The target is the plasmid pRiA4b ORF-3 family protein from Comamonas.

Target sequence: MPPSVSRCAYQLHVQLQGTTPAVWRRLVVAERTSLAQLHRIVQTVLGWHQPQPYCFEIAGQRYGQPNPDDPNDPTMDARRYTLGQLQQHGPVPMAHSVGGGEGVALLRIRVEAVQPLTALLVIPDCLDGRHQPDGSAFDIAAARLRVQALQAQPQKAGECLI

Starting nanobody binder, numbered sequentially along the chain: EVQLVESGGGLVQPGGSLRLSCAASGFTFSSAILAWFRQAPGKEREGVSGIFISFGIKYYADSVKGRFTISSDNAKNTVYLQMNSLRPEDTAVYYCARPKALTDLEDLKKTVDYWGKGTLVTVSS

The two are predicted to dock like this:
């Protein structure tokens, strides 16, 4: 007997800062997507395949990979926090950084829409985008294949309570 | 010790081409941002082009788009600036630099932690 659970999907706009022409992606992800999973989806859709240090800053709090050797590290574990938890009181912009030591790439991530998670919705997915980071054209068909291959945990279909 | 050594400057006629090189050492090249800046006599140092190597990000000032191309050779730890269709207005000392964050071009200079010594490019009829 499957339980009835209200579930939402998030439409996100991801923009790489400092580029001309603008490099951006539009994604759809489940509300149970962790910030660690979101980082992997963002790397994938931008064509960045190597593991990188990363951080999110959301409402003044840092999320990433806390340093186990520093008990005063204020960084929350990105694996333990989901979009649903962090966006439950309305859309909050997210600053995302990737890289370290020698330099960082900066991204802005915003919630564009919240929609019901249905059995027909492909999750995660890339809906749209412009340009590659090197300025070349964006290949959405290739990006969709790679993003869809990043399996989220199975989600139960339900009605989104907006 | 961080080093950025520019080469390839010189005198060229308008419409000509030059290729600048920046040989880098003392840091992890493949994970760095490297950029070209230029300073004409009596003017502020301005951003020209840059590359964030591990991410494949490239950027250009509007004044050089379509004429200049940035590239890297990771095996040689070297960044190149191919400058085509050169104009007298391109006359400047060109500097290789290491920005620490990719941000808007106006703010990029503020993140630089190391500057090369520069190479002179003169475009004159």
């Amino acid at each position: 007997m499957p339980p009835s659970v209200s579930r939402c999907a998030y439409q996100l706009h991801v923009q790489l800062q400092g580029t001309t022409p603008a490099v951006w992606r539009r994604l759809v992800v489940a509300e149970r997507t962790s910030l660690a999973q979101l980082h992997r989806i963002v790397q994938t859709v931008l064509g960045w395949h190597q593991p990188q240090p990363y951080c999110f800053e959301i409402a003044g709090q840092r999320y990433g990979q806390p340093n186990p050797d520093d008990p005063n590290d204020p960084t929350m574990d990105a694996r333990r926090y989901t979009l649903g938890q962090l966006q439950q009181h309305g859309p909050v912009p997210m600053a995302h950084s990737v890289g370290g030591g020698e330099g960082v790439a900066l991204l802005r991530i915003r919630v564009e829409a919240v929609q019901p998670l249905t059995a027909l919705l492909v999750i995660p997915d890339c809906l749209d985008g412009r340009h590659q980071p090197d300025g070349s054209a964006f290949d959405i068909a290739a990006a969709r294949l790679r993003v869809q291959a990043l399996q989220a945990q199975p989600q139960k279909a339900g009605e989104c309570l907006i | 010790e961080v080093q950025l050594v520019e080469s390839g400057g010189g005198l060229v006629q308008p419409g000509g081409s030059l290729r600048l090189s920046c040989a880098a050492s003392g840091f992890t090249f493949s994970s760095a941002i490297l950029a070209w800046f230029r300073q004409a006599p009596g003017k502020e140092r301005e951003g020209v082009s840059g590359i964030f190597i591990s991410f494949g990000i490239k950027y250009y000032a509007d004044s050089v788009k379509g004429r200049f191309t940035i590239s890297s050779d990771n095996a040689k730890n070297t960044v190149y600036l191919q400058m085509n269709s050169l104009r007298p207005e391109d006359t400047a000392v060109y500097y290789c630099a290491r920005p620490k964050a990719l941000t808007d071009l106006e703010d990029l200079k503020k993140t630089v932690d190391y500057w090369g010594k520069g190479t002179l490019v003169t475009v004159s009829s």

All structures and binding effects described here were computed, and none was measured experimentally.

The first trial, L102A in the binder's CDR3, left predicted binding essentially unchanged and was not kept. Leu102 had formed a backbone-to-backbone hydrogen bond with the target's Val104, whereas alanine only grazed Val104 and Gln17. Elsewhere, binder Lys65 gained a hydrogen bond to the backbone of target Thr20, while binder Lys100 lost one to that of target Glu102. These changes may have offset each other.

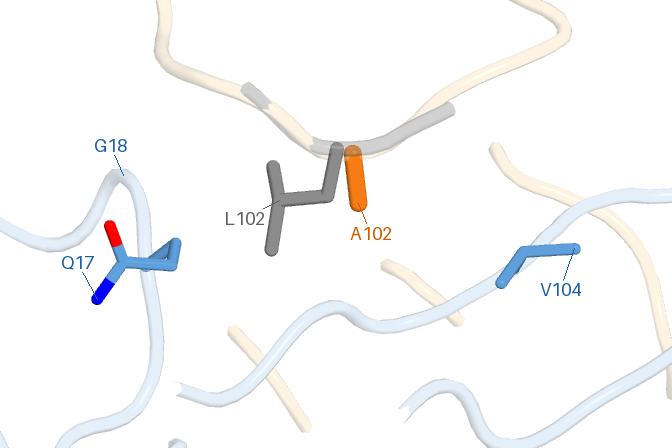
L102A near target Gln17, Gly18 and Val104, with the old side chain gray, the new one orange and the target's residues blue. Dashes in these pictures mark polar contacts in a single prediction; some don't hold up in repeat predictions, and the text doesn't count them.

With S54H in CDR2, the modelled interface deteriorated. Ser54 had only brushed the target's Gln52. Histidine hydrogen-bonded to target Ser97, packed against Ser97 and Val104, and reached target Arg62 through a backbone hydrogen bond. The added contacts do not explain the loss, though the switch of partners suggests a shifted pose.

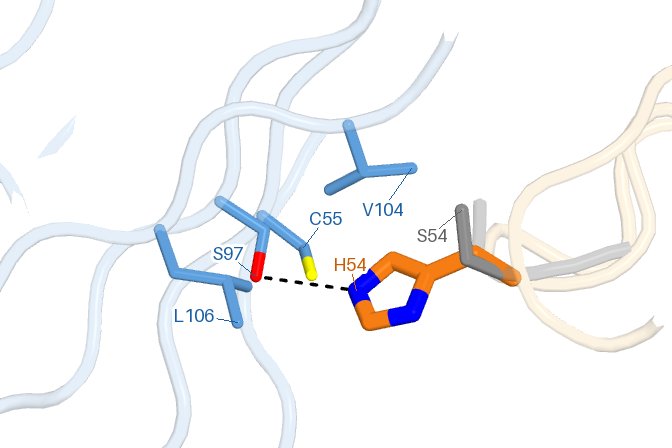
S54H near target Cys55, Ser97, Val104 and Leu106, with the old binder laid onto the new pose.

The neighboring substitution F55I ranked lower than the best design so far, still the starting sequence. Phe55 had lain against the target's Trp48, Gln52, Val98, Gly99 and Ala105, with its backbone hydrogen-bonded to Trp48. The variant could not be placed reliably. Isoleucine is also hydrophobic, but branches at the beta carbon, next to the backbone, which may suit this site poorly.

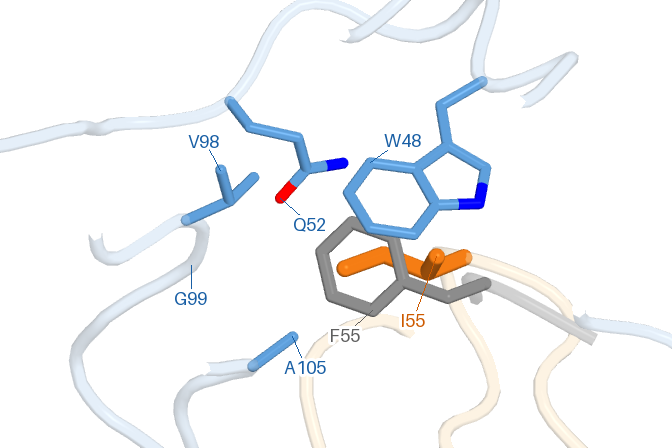
F55I beside target Trp48, Gln52, Val98, Gly99 and Ala105.

F55G was predicted to diminish binding sharply, and its pose was uncertain. Glycine leaves no side chain to cover the target's Trp48 and Val98, and its flexibility may also have loosened the loop.

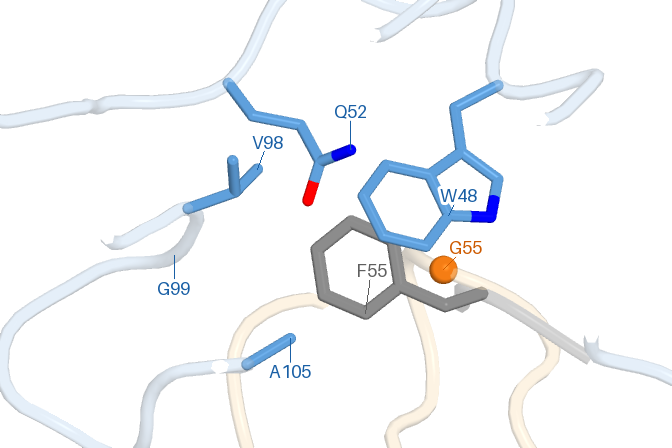
F55G beside target Trp48, Gln52, Val98, Gly99 and Ala105.

After T111I in CDR3, predicted binding was greatly reduced. Thr111 had no persistent contact with the target, and the variant had no dependable pose, so contacts offer no explanation. Losing the hydroxyl may have disturbed the loop's own fold.

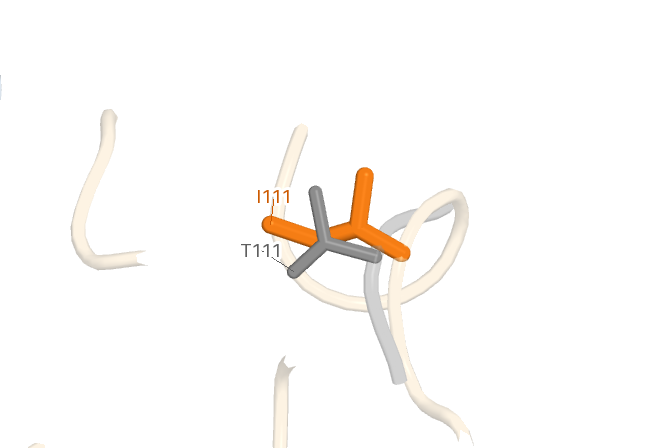
T111I, with the variant laid onto the earlier pose and no target residue close enough to draw.

The CDR2 substitution F52Y ranked far lower. Phe52 had rested on the target's Gly103, Val104 and Ala105, and no convincing arrangement emerged with tyrosine. Its added hydroxyl may have lacked room or a hydrogen-bonding partner against these small, nonpolar residues.

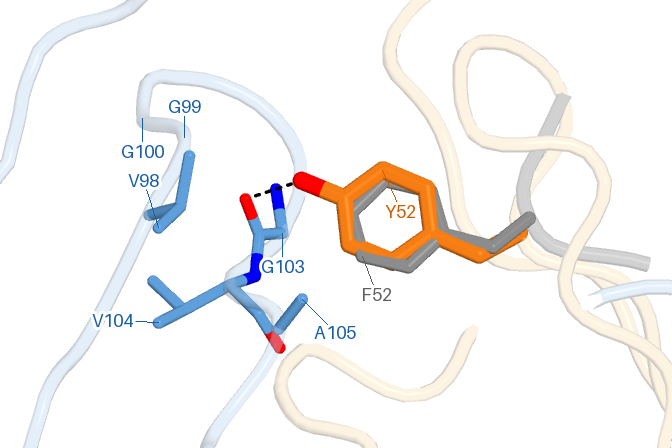
F52Y beside target Val98, Gly99, Gly100, Gly103, Val104 and Ala105.

The modelled interface deteriorated markedly with F55V, leaving the binder's placement in doubt. Valine is beta-branched like isoleucine and smaller still, so it probably covered even less of the surface that Phe55 had occupied around the target's Trp48 and Gln52.

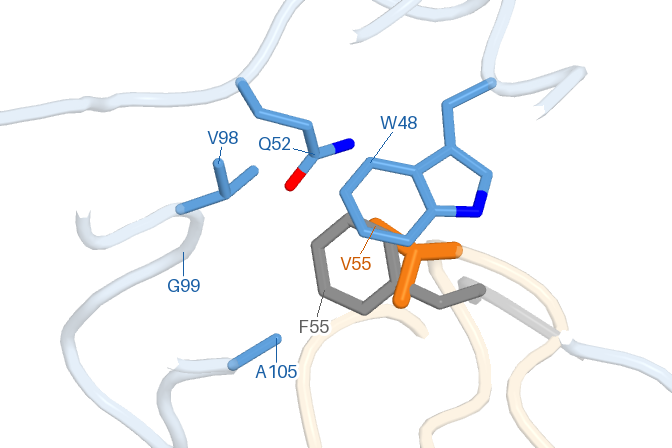
F55V beside target Trp48, Gln52, Val98, Gly99 and Ala105.

I57L, also in CDR2, was predicted to diminish binding severely. Ile57 had nestled against the target's Leu16, Trp48 and Pro133, while the leucine variant found no reliable pose. Because the two side chains are isomers, the result suggests that this hydrophobic patch was sensitive to shape as well as size.

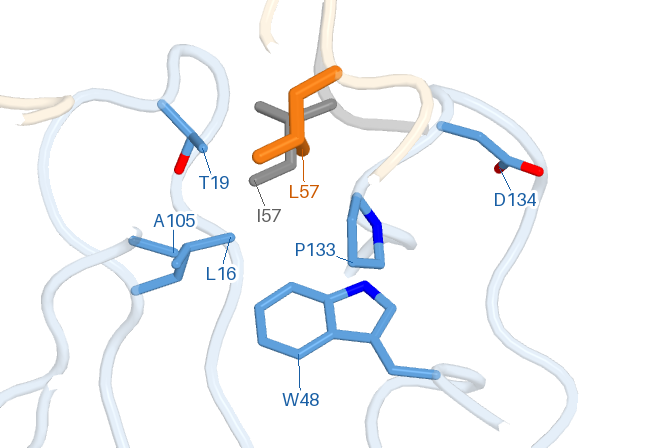
I57L beside target Leu16, Thr19, Trp48, Ala105, Pro133 and Asp134.

Predicted binding was much reduced by Y59E. Tyr59, in CDR2, had made only glancing contact with the target's Gly18, too little to account for the loss, and the variant's pose was unresolved. The ring may have supported the binder's own structure, or a negative charge may have been unwelcome there.

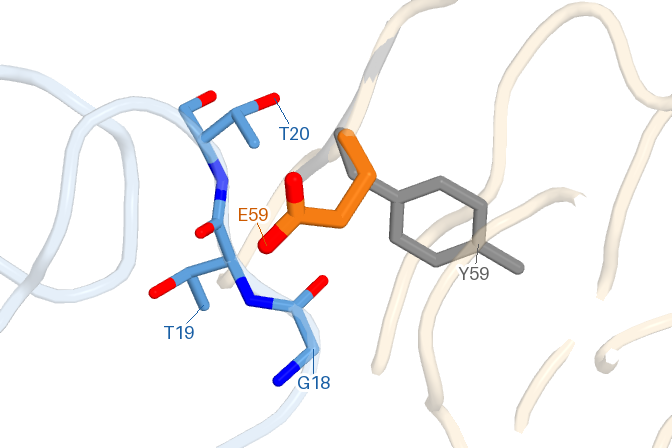
Y59E near target Gly18, Thr19 and Thr20, with the variant laid onto the earlier pose.

R98L, at the base of CDR3, ranked lower. Arg98 had formed a salt bridge with the target's Glu102, which uncharged leucine cannot do. The variant was not placed with confidence, but losing that charge pairing is a plausible cause.

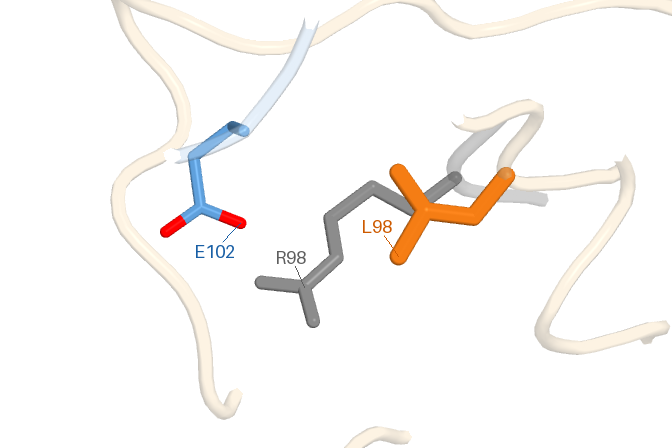
R98L beside target Glu102.

With F52A, the modelled interface deteriorated badly and no trustworthy pose remained. A methyl group could hardly replace the ring that had covered the target's Gly103, Val104 and Ala105. Together with the tyrosine result, this suggests a need for substantial bulk without a polar tip.

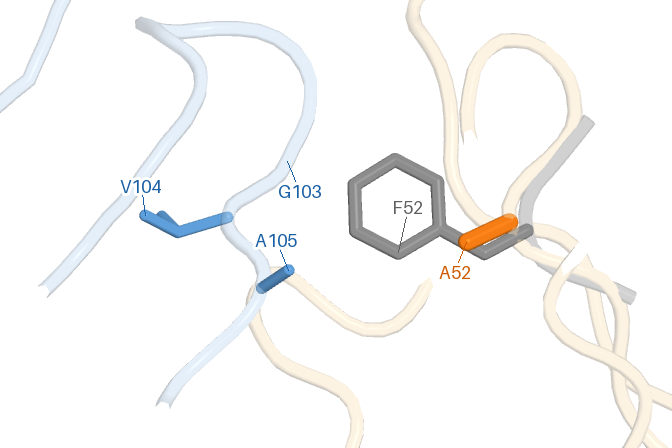
F52A beside target Gly103, Val104 and Ala105.

I57F ranked far below the best design so far. The new contacts could not be established, but a broad, rigid ring may not have fitted where isoleucine met the target's Leu16, Trp48 and Pro133. As with leucine, being hydrophobic was apparently insufficient.

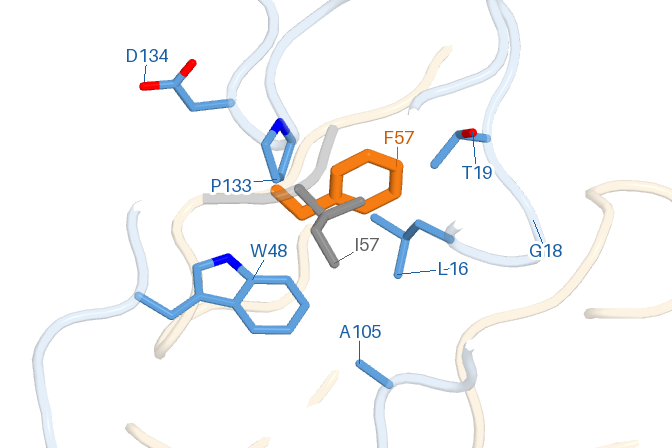
I57F beside target Leu16, Gly18, Thr19, Trp48, Ala105, Pro133 and Asp134.

K109P in CDR3 was predicted to boost binding and was carried forward into the best design so far. Neither lysine nor proline touched the target consistently, so contacts do not explain the gain. Proline restricts the backbone and may have steadied the loop that presents the binder's Arg98 and Lys100 to the target's Glu102.

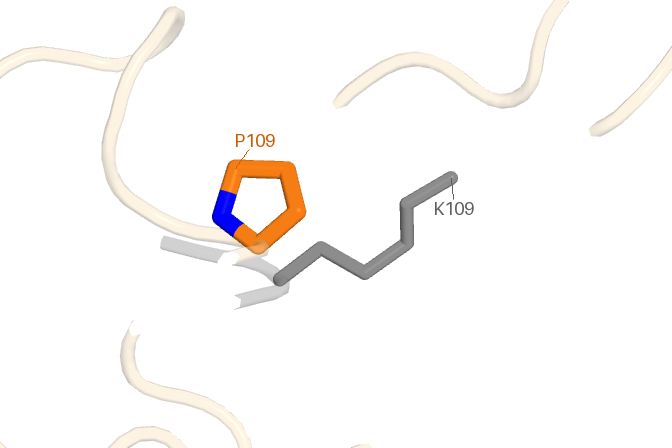
K109P, with no target residue close enough to draw.

On this new background, F55A greatly reduced predicted binding and left the pose unsettled. Phe55 had still packed against the target's Trp48, Gln52 and Val98, with a backbone hydrogen bond to Trp48. Alanine was probably too short to maintain that packing.

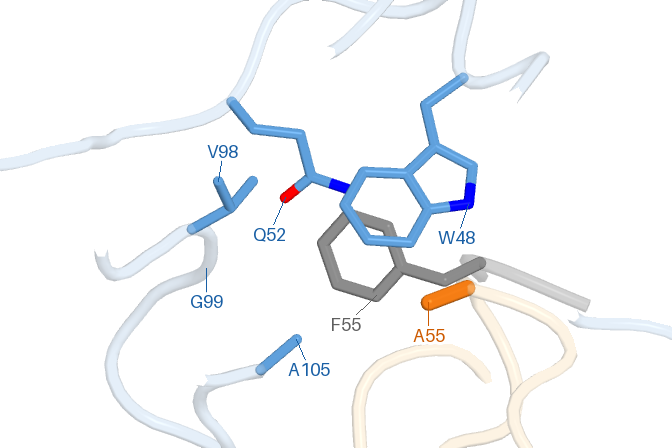
F55A beside target Trp48, Gln52, Val98, Gly99 and Ala105.

The modelled interface deteriorated steeply with I57D, and no credible pose was found. In isoleucine's place, aspartate would bring a charge against the target's nonpolar Leu16, Trp48 and Pro133, close to its acidic Asp134. The cost of shedding water there probably compounded the loss of fit.

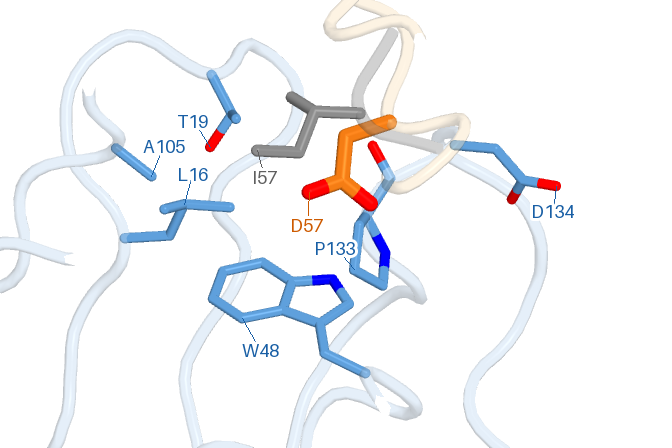
I57D near target Leu16, Thr19, Trp48, Ala105, Pro133 and Asp134, with the variant laid onto the earlier pose.

D107K in CDR3 ranked about level with the best design so far and was not retained. Neither side chain had lasting contact with the target, and the tolerance of a charge reversal suggests a position facing solvent.

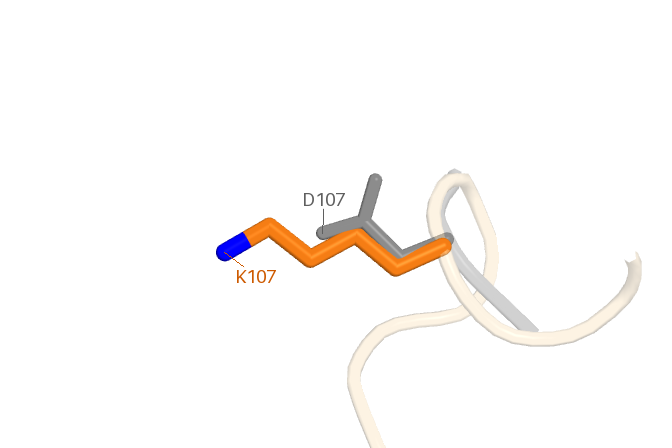
D107K, with no target residue close enough to draw.

F55L was predicted to boost binding strongly and joined K109P in the best design so far. Leucine preserved the backbone hydrogen bond to the target's Trp48 and the packing against Trp48 and Gln52, but gave up the contact with Val98. The contacts alone therefore do not explain the gain. Like phenylalanine, and unlike isoleucine or valine, leucine carries its bulk beyond an unbranched beta carbon, and its smaller end may have seated more comfortably.

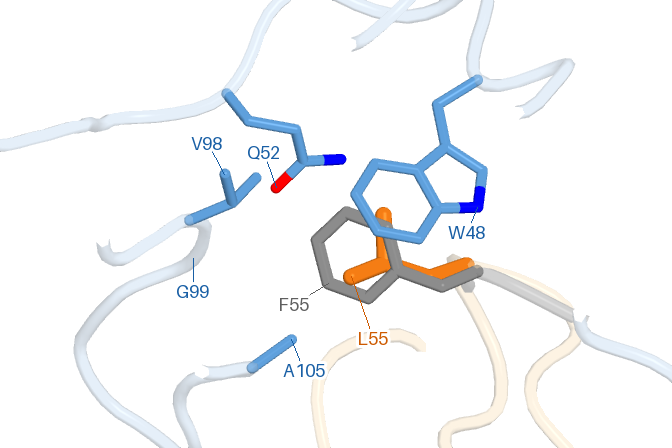
F55L beside target Trp48, Gln52, Val98, Gly99 and Ala105.

L55G then ranked far lower and was discarded. It removed the side chain that had packed against the target's Trp48 and Gln52, and the pose became uncertain. Glycine could in principle still make the backbone hydrogen bond, so the side chain was probably needed to hold the loop in place.

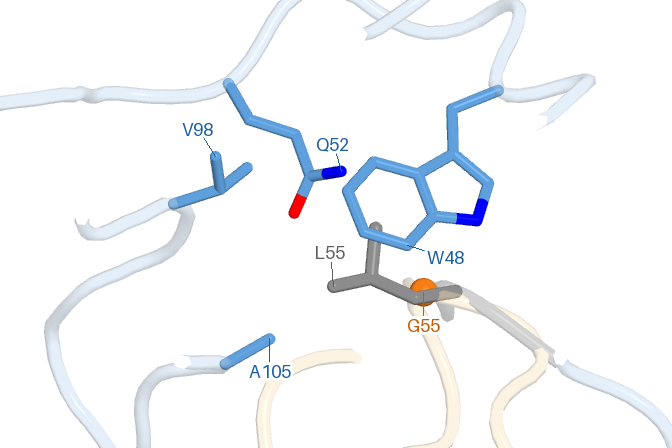
L55G beside target Trp48, Gln52, Val98 and Ala105.

The best design overall combined K109P and F55L. It ranked far higher than the start, and its interface was predicted with confidence.

Final sequence: EVQLVESGGGLVQPGGSLRLSCAASGFTFSSAILAWFRQAPGKEREGVSGIFISLGIKYYADSVKGRFTISSDNAKNTVYLQMNSLRPEDTAVYYCARPKALTDLEDLPKTVDYWGKGTLVTVSS

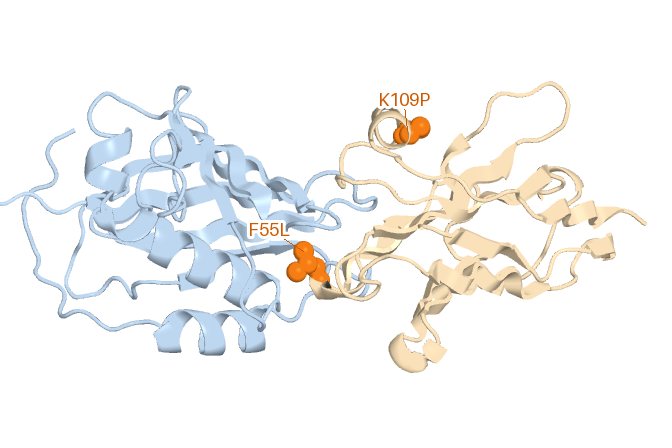
The final complex, with the target pale blue, the binder pale orange and the side chains that differ from the start as orange spheres.

For this target, the predictions favor closely fitted hydrophobic side chains in the binder's CDR2: phenylalanine at 52 over the target's Gly103 to Ala105, leucine at 55 against Trp48 and Gln52, and isoleucine at 57 against Leu16, Trp48 and Pro133. Alongside them, the backbones of binder Gly56 and Lys58 hydrogen-bond to those of target Asp134 and Pro133, respectively.

The predictions also favor positive charge facing the target's Glu102, which forms salt bridges with binder Arg98 and Lys100 and is flanked by Phe27, Thr28 and Ser31 of CDR1. Of these, only Arg98 was tested. The backbones of binder Lys100 and Leu102 pair with target Val104, although position 102 tolerated alanine. Away from the contact surface, proline is preferred to lysine at binder position 109, and either charge is acceptable at 107.

The changes to avoid in the binder, on these predictions, are tiny or beta-branched residues at 55, tyrosine or alanine at 52, a different shape or a negative charge at 57, histidine at 54 and loss of the charge at 98. Tyr59 and Thr111 are also best retained, despite having little or no contact with the target.